The target is a zinc ribbon domain-containing protein from an Actinomycetes bacterium.

Target sequence: MRNCRECGGAVQDDFRFCPHCGKAQRTKIVEYFQGHPDIGDGGLRVSVYLTEPQHARLSVWRGEEAQAAISLDPHESGRLAGFLLAAGRQRHTGLVSRVLSRL

Starting nanobody, numbered sequentially: QVQLVESGGGLVQAGGSLRLSCAASRSIRRFEEMGWYRQAPGKQRELVADIFSELDIRYADSVKGRFTIARDNAKNTAYLQMNSLKPEDTAVYYCNADPGGRTDEELWGQGTQVTVSS

In silico complex, binder last:
């Protein structure tokens, strides 16, 4: 259950339009990540669906044309986020790698 | 401005089939997703099916196994094959598309009536 952003009325999570005022409801949150400028000119579009089944679609774009996509459930989305943070912050050292491999 | 044009609706007897088409206008783009919603009188507009690719398709539970969605990316056209139609499938069917890229804007067609008689 969520509230319509226009009129405040209660809206079931799977409704596309508010039953009270007719306003279209947000079904997903979208963010676009620019690709590395020295490697290519594409980008990654991430769409997180608020309706069932909950999933995140990651799509690769070049200009106005999608090249590929995959959809992850929330568990795999969380794993991806954690991996990127951990790998991006850590230096590559033998000590750190040995600790992680014991877990 | 890209527009969506639906075709293929009409009157059909229960157990019959129809095929809906939704084509984008003269702009040549590959959409992130295309699909259909439907709305019966007095009811909410609900998802019927949408497709990004053969590996990323959604169907409403009420149509699984009876309806098949496909797209021809070269023509920016989506097709909805509706088999084993039932009176409860009667609705206005609206094409919907997400053109993708940096925009959050969605596109909607004008709708096409599908009527399934018992």
């Amino acid at each position: 259950m969520r509230n319509c952003r226009e009129c405040g009325g209660a809206v079931q999570d799977d409704f596309r339009f508010c039953p009270h005022c007719g306003k279209a409801q947000r079904t997903k949150i979208v963010e676009y990540f620019q690709g590395h400028p020295d490697i290519g000119d594409g980008g990654l579009r991430v769409s997180v669906y608020l309706t069932e089944p909950q999933h995140a679609r990651l799509s690769v774009w070049r200009g106005e044309e999608a090249q590929a996509a995959i959809s992850l459930d929330p568990h795999e989305s969380g794993r991806l986020a954690g991996f990127l943070l951990a790998a991006g912050r850590q230096r590559h050292t033998g000590l750190v790698s040995r600790v992680l491999s014991r877990l | 401005q890209v527009q969506l044009v639906e075709s293929g609706g009409g009157l059909v007897q229960a157990g019959g089939s129809l095929r809906l088409s939704c084509a984008a206008s003269r702009s040549i783009r590959r959409f992130e997703e295309m699909g259909w919603y439907r709305q019966a009188p007095g009811k909410q507009r609900e998802l019927v099916a949408d497709i990004f690719s053969e590996l990323d398709i959604r169907y409403a539970d009420s149509v699984k196994g009876r309806f098949t969605i496909a797209r021809d990316n070269a023509k920016n056209t989506a097709y909805l094959q509706m088999n084993s139609l039932k009176p409860e499938d009667t609705a206005v069917y609206y094409c919907n598309a997400d053109p993708g890229g940096r925009t959050d804007e969605e596109l909607w067609g004008q709708g096409t009536q599908v009527t399934v008689s018992s």

All structures and binding effects here are predicted by computer, not measured in a lab.

What does E32V+E33I+F52Y do to the nanobody? In CDR1, E32 forms salt bridges with target R45 and R57, and E33 with target K28 and R57. F52, in CDR2, rests against target R57, A66 and A69. The design is computed to be unfavorable, with no reliable binding pose. Removing two acids from a basic patch is a plausible cause, though the tyrosine may contribute.

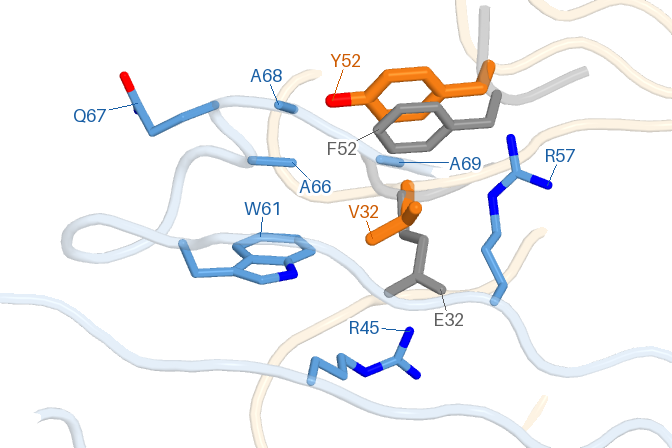
E32V and F52Y near target R45, R57, W61 and A66, with old side chains gray, new ones orange and target residues blue. The close-ups each come from a single predicted structure, whose polar contacts are dashed; only those that persist from model to model count as bonds in the text.

How about G100V+G101R in CDR3? G100 grazes target R45 and W61, and the backbone of G101 hydrogen-bonds to that arginine. The pair comes out behind in the prediction, and its placement is uncertain. Bulky side chains may crowd this turn, and the new arginine could repel the target's.

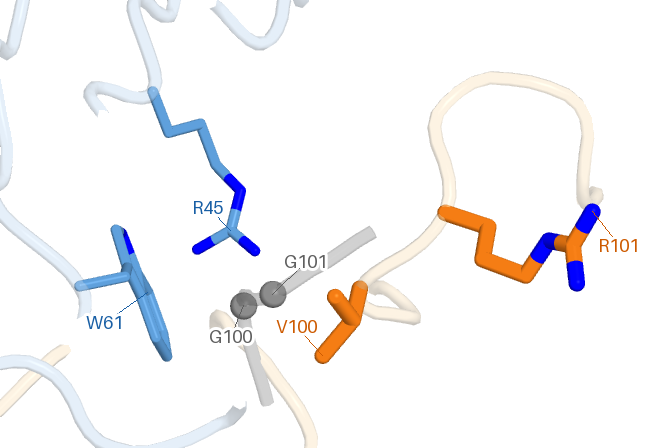
G100V and G101R beside target R45 and W61.

Where does D56E+P99K lead? D56, in CDR2, pairs with target R57 and hydrogen-bonds to S71, while P99, in CDR3, only brushes target W61. This design comes out ahead in the prediction and becomes the parent. E56 keeps both interactions and adds contact with target I70 and a hydrogen bond to the S71 backbone. K99 finds no lasting partner, so the glutamate's extra reach is the likelier explanation.

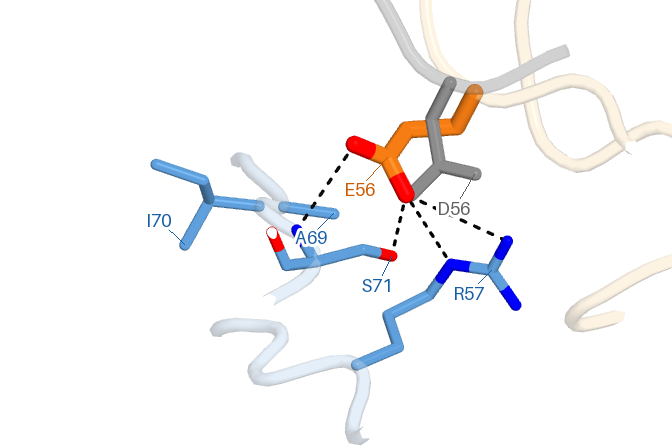
D56E with target R57, A69, I70 and S71.

What happens with F52N+R102W? F52 lies against target R57, A66 and A69, and R102, in CDR3, contacts target Y32 and hydrogen-bonds to Q34. The result is computed to be strongly unfavorable, and no dependable pose emerges. Asparagine probably covers less of the surface under F52, but the tryptophan's share cannot be separated.

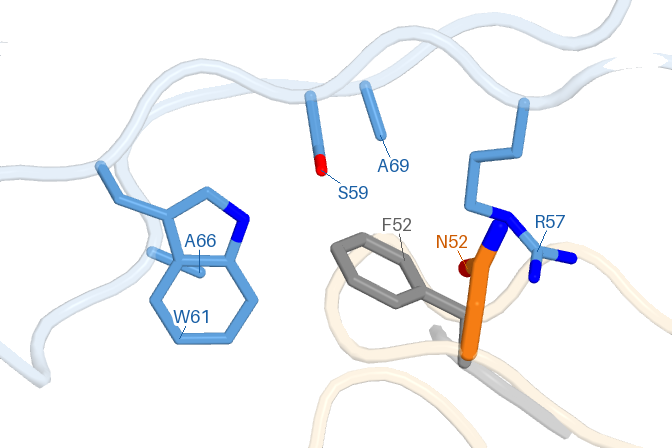
F52N overlaid on the parent's pose, with target R57, S59, W61, A66 and A69.

How does R29P+E106R fare? Each removes a salt bridge: R29, in CDR1, pairs with target E65, and E106, in CDR3, with target R26. The design comes out far behind in the prediction, without a trustworthy pose. An arginine at 106 would face a like charge, and proline may also distort CDR1.

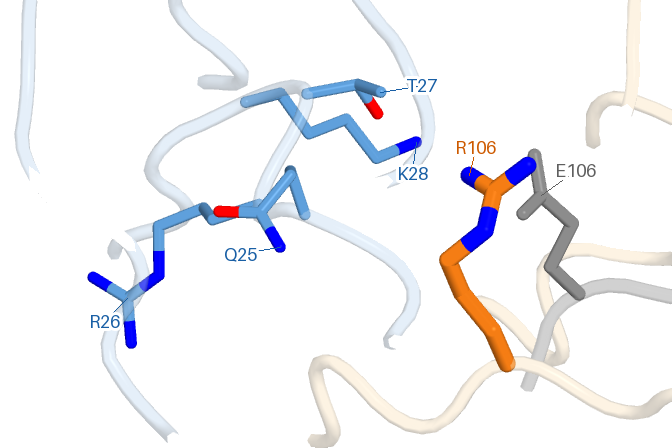
E106R near target Q25, R26, T27 and K28.

What about R58H+R102T? R58, in CDR2, lies along target Y49, P53 and H55, and R102 reaches target Y32 and Q34. The combination is computed to be unfavorable. Its pose is too uncertain to read contacts from, though these shorter side chains may cover their patches less well.

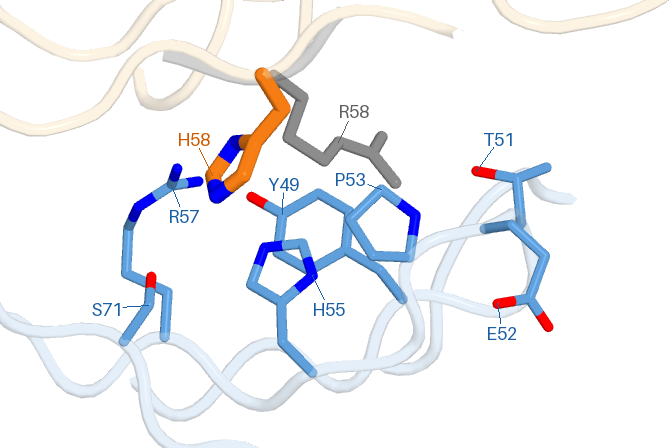
R58H superimposed on the parent's pose, with target Y49, P53, H55 and R57.

What follows from R30L+N96S+G101I? R30, in CDR1, skims target W61, E64 and A66. In CDR3, N96 has no regular partner, and G101 bonds through its backbone to target R45. This design comes out well behind in the prediction, with no convincing pose. As with the earlier arginine, position 101 may lack room for a large side chain, although the other substitutions could matter too.

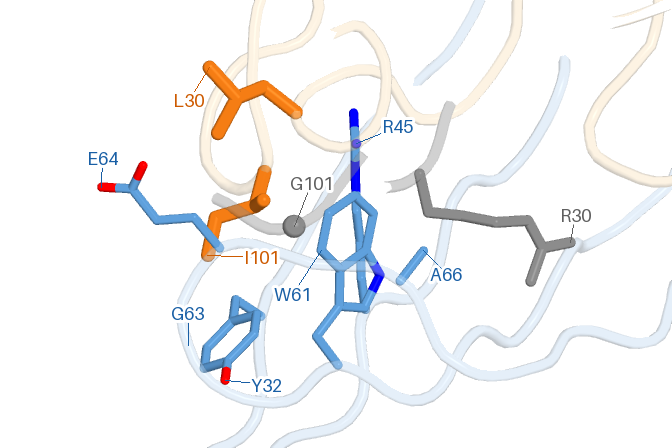
G101I and R30L near target Y32, R45, W61, E64 and A66.

What is the effect of T103K+D104S in CDR3? The T103 backbone hydrogen-bonds to target R45, while D104 touches target V30 and forms a salt bridge with R26. The pair is computed to be favorable and is carried forward. K103 keeps the backbone bond and S104 stays against V30, but the salt bridges from binder positions 98 and 104 to target R26 disappear. Binder F52 gains contact with target W61, which may help, though the contacts do not fully explain the gain.

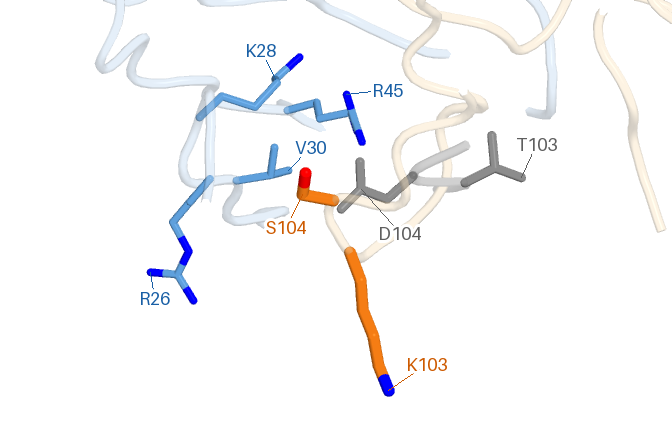
D104S and T103K with target R26, K28, V30 and R45.

How does the interface respond to E32W+R102Y+K103Q? In this parent, E32 pairs with target K28, R45 and R57. R102 meets target Y32 and Q34, and the K103 backbone bonds to target R45. The prediction puts the design far behind. The nanobody shifts, leaving W32 against target W61, E65 and A66. Y102 retains only the Y32 contact, and Q103 hardly reaches R45. The new aromatic packing apparently cannot repay the lost polar interactions.

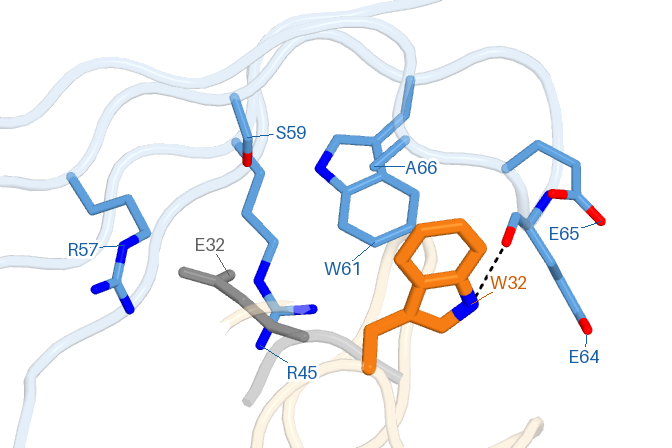
E32W among target R45, R57, W61, E65 and A66.

What does F52D+R58W do in CDR2? F52 now covers target R57, S59, W61, A66 and A69, while R58 contacts target Y49, P53 and H55 and hydrogen-bonds to T51. This design is computed to be highly unfavorable. It docks differently, with D52 paired to target K28 and R45, and W58 against target R16. Losing the phenylalanine's broad contact may have released the original pose.

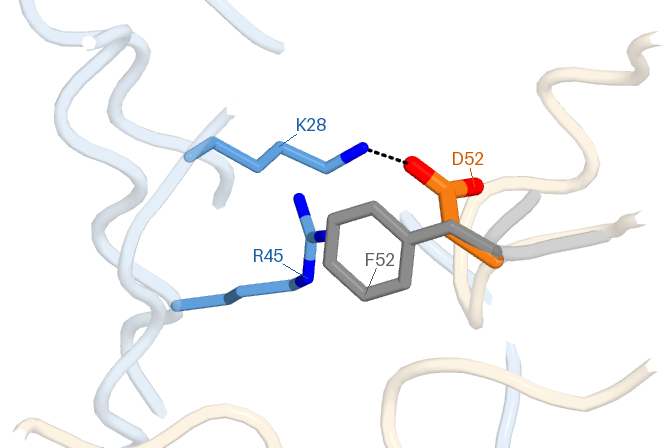
F52D with target K28 and R45, the parent overlaid on the variant's pose.

And F31I+D98I+S104R? F31, in CDR1, just brushes target W61. In CDR3, D98 forms salt bridges with target K28 and R45, and S104 touches target V30. The trio comes out far behind in the prediction and has no well-defined pose. Removing an acid and adding an arginine probably suits this positively charged region poorly.

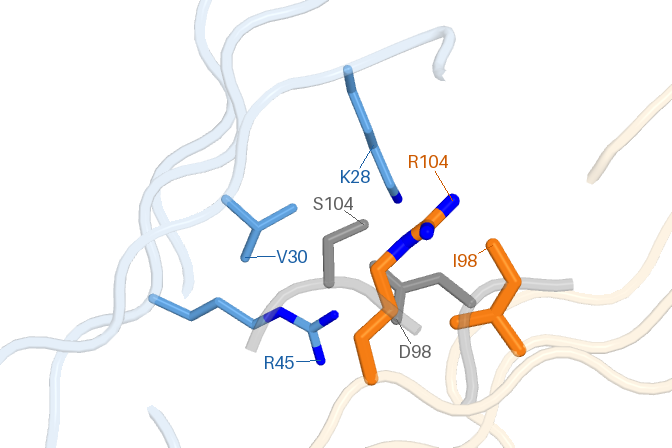
D98I and S104R near target K28, V30 and R45.

What comes of S53N+L55F+R58I, all in CDR2? Neither S53 nor L55 touches the target consistently, whereas R58 contacts target Y49, T51, P53 and H55. The design is computed to be favorable and becomes the parent. In a shifted pose, F55 lies along target A66 through A69, I58 keeps P53 and H55, and N53 grazes A66. Binder D50 gains a salt bridge with target R57, while E32 gives up those with target K28 and R45 and bonds to the A66 backbone. The ring covering an alanine-rich strand is a likely contributor, though it is not tested alone.

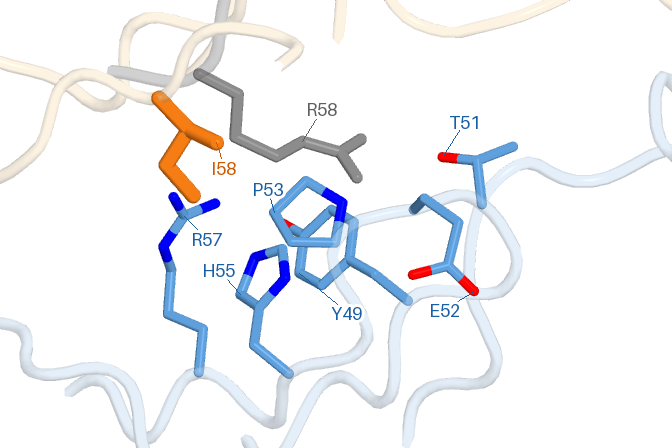
R58I with target Y49, T51, P53 and H55.

Where does E56F+G101S land? E56 pairs with target R57, lies along A69 to S71 and hydrogen-bonds to S71, while the G101 backbone bonds to target R45. It comes out a long way behind in the prediction. The pose moves, and F56 touches only target A69. S101 preserves its backbone bond, so suspicion falls mainly on the lost glutamate, whose charge and hydrogen bonds a phenyl ring cannot supply.

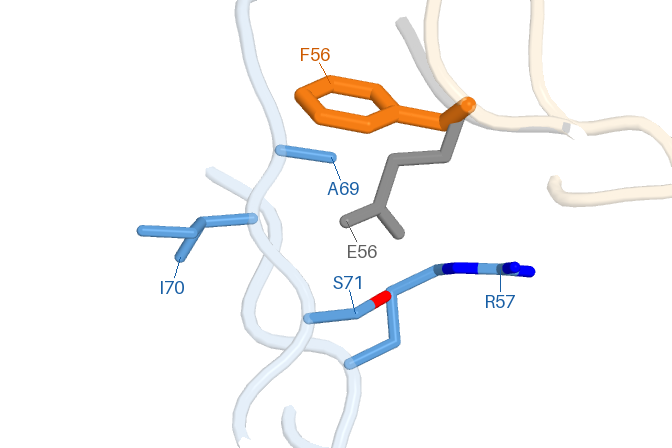
E56F beside target R57, A69, I70 and S71.

What does G100A+R102F change? G100 lightly touches target R45 and W61, and R102 rests on target Y32. The design comes out about level in the prediction, so the parent stays. A100 makes no steady contact, but F102 spreads over target Y32, G43, L44, R45 and W61. The accompanying shift costs binder R29, E32 and F52 their respective contacts with target E64, A66 and W61, which may cancel the gain.

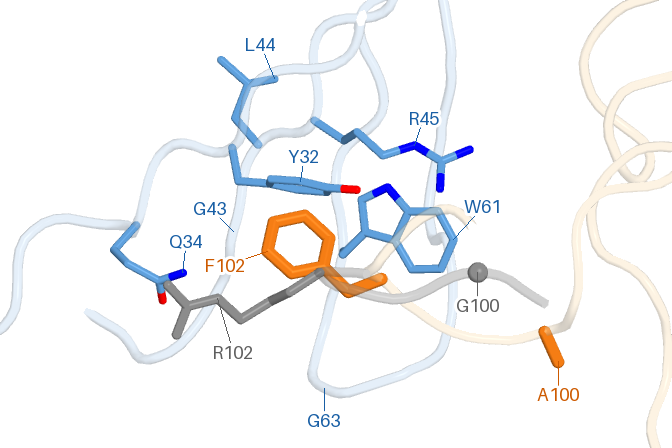
R102F and G100A near target Y32, G43, L44, R45 and W61.

What about I28T+E54D? Neither I28, in CDR1, nor E54, in CDR2, has a lasting contact with the target. The pair comes out ahead in the prediction and is kept. The new residues have no steady partners either, but the binder's K103 backbone hydrogen-bonds to target R45, and framework W108 to the backbone of target Q25. Any benefit is presumably indirect, perhaps through loop shape.

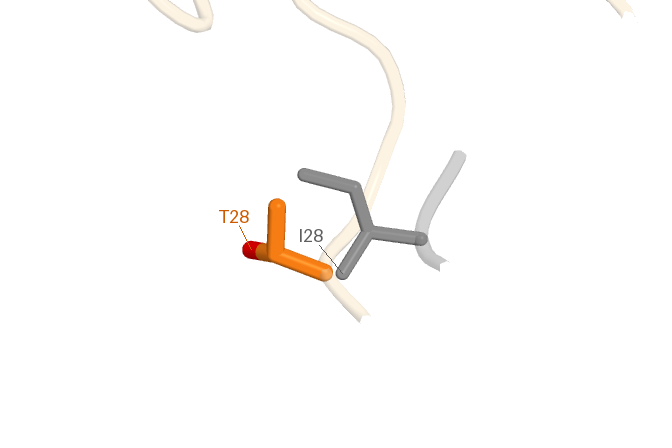
I28T, with no target residue close enough to draw.

What happens with F52E+S104Q? F52 spans target R57, S59, W61, A66 and A69, and S104 touches target V30. The design is computed to be very unfavorable. In a shifted pose, E52 pairs with target R57 and bonds to Y49, and Q104 hydrogen-bonds to target R26, K28 and V30. Binder E32 also pairs with R57, but E33 and D50 lose their salt bridges to it. The added acid may displace existing partners while giving up the ring's packing.

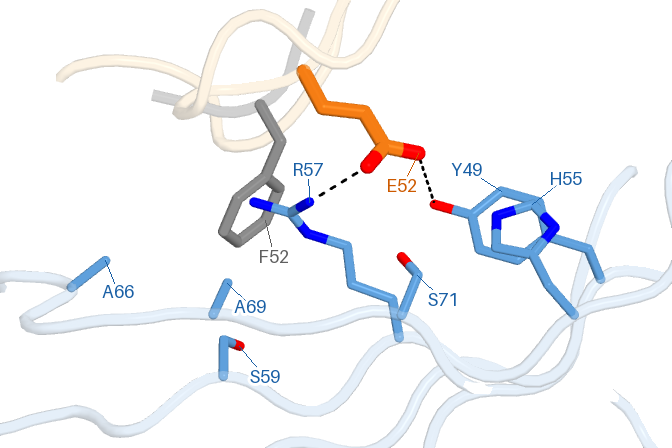
F52E near target Y49, R57, S59, A66 and A69.

The best design carries I28T+S53N+E54D+L55F+D56E+R58I+P99K+T103K+D104S. It comes out far ahead of the start in the prediction, with a confidently modelled interface.

Final sequence: QVQLVESGGGLVQAGGSLRLSCAASRSTRRFEEMGWYRQAPGKQRELVADIFNDFEIIYADSVKGRFTIARDNAKNTAYLQMNSLKPEDTAVYYCNADKGGRKSEELWGQGTQVTVSS

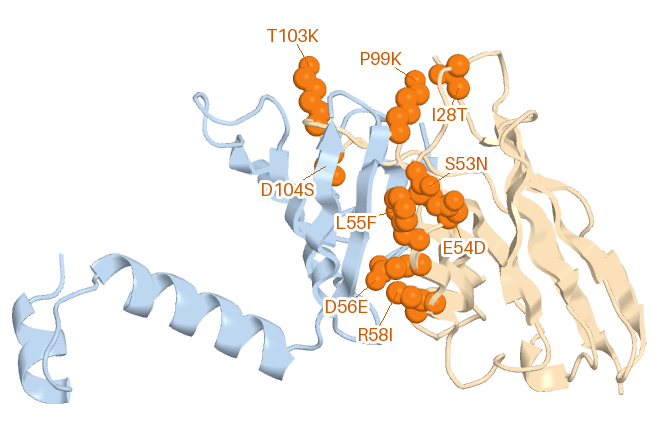
The final complex, with the target pale blue, the binder pale orange and the substituted side chains as orange spheres.

Against this target, the predictions favor acids facing its basic residues. Binder E33, D50 and E56 surround target R57, while E33, D98 and E106 meet target K28, and D98 also meets target R45. At binder position 56, glutamate offers both the charge and the reach to bond with the backbone of target S71.

Beside these charges, the predictions favor nonpolar cover: binder F52 over target W61, A66 and A69, F55 along A66 to A69, and I58 against P53 and H55. CDR3 holds target R45 through the backbone at positions 101 and 103, with glycine at 101 and a small serine at 104 against target V30. The framework adds contacts with target R5, E6, Q25 and T27.

Because substitutions always come in groups, the cautions are inferences. The predictions argue against replacing the acids at binder positions 32, 33, 56, 98 and 106 with hydrophobic or basic residues, putting bulk at 101, or trading F52 for a polar side chain, even one that makes new salt bridges.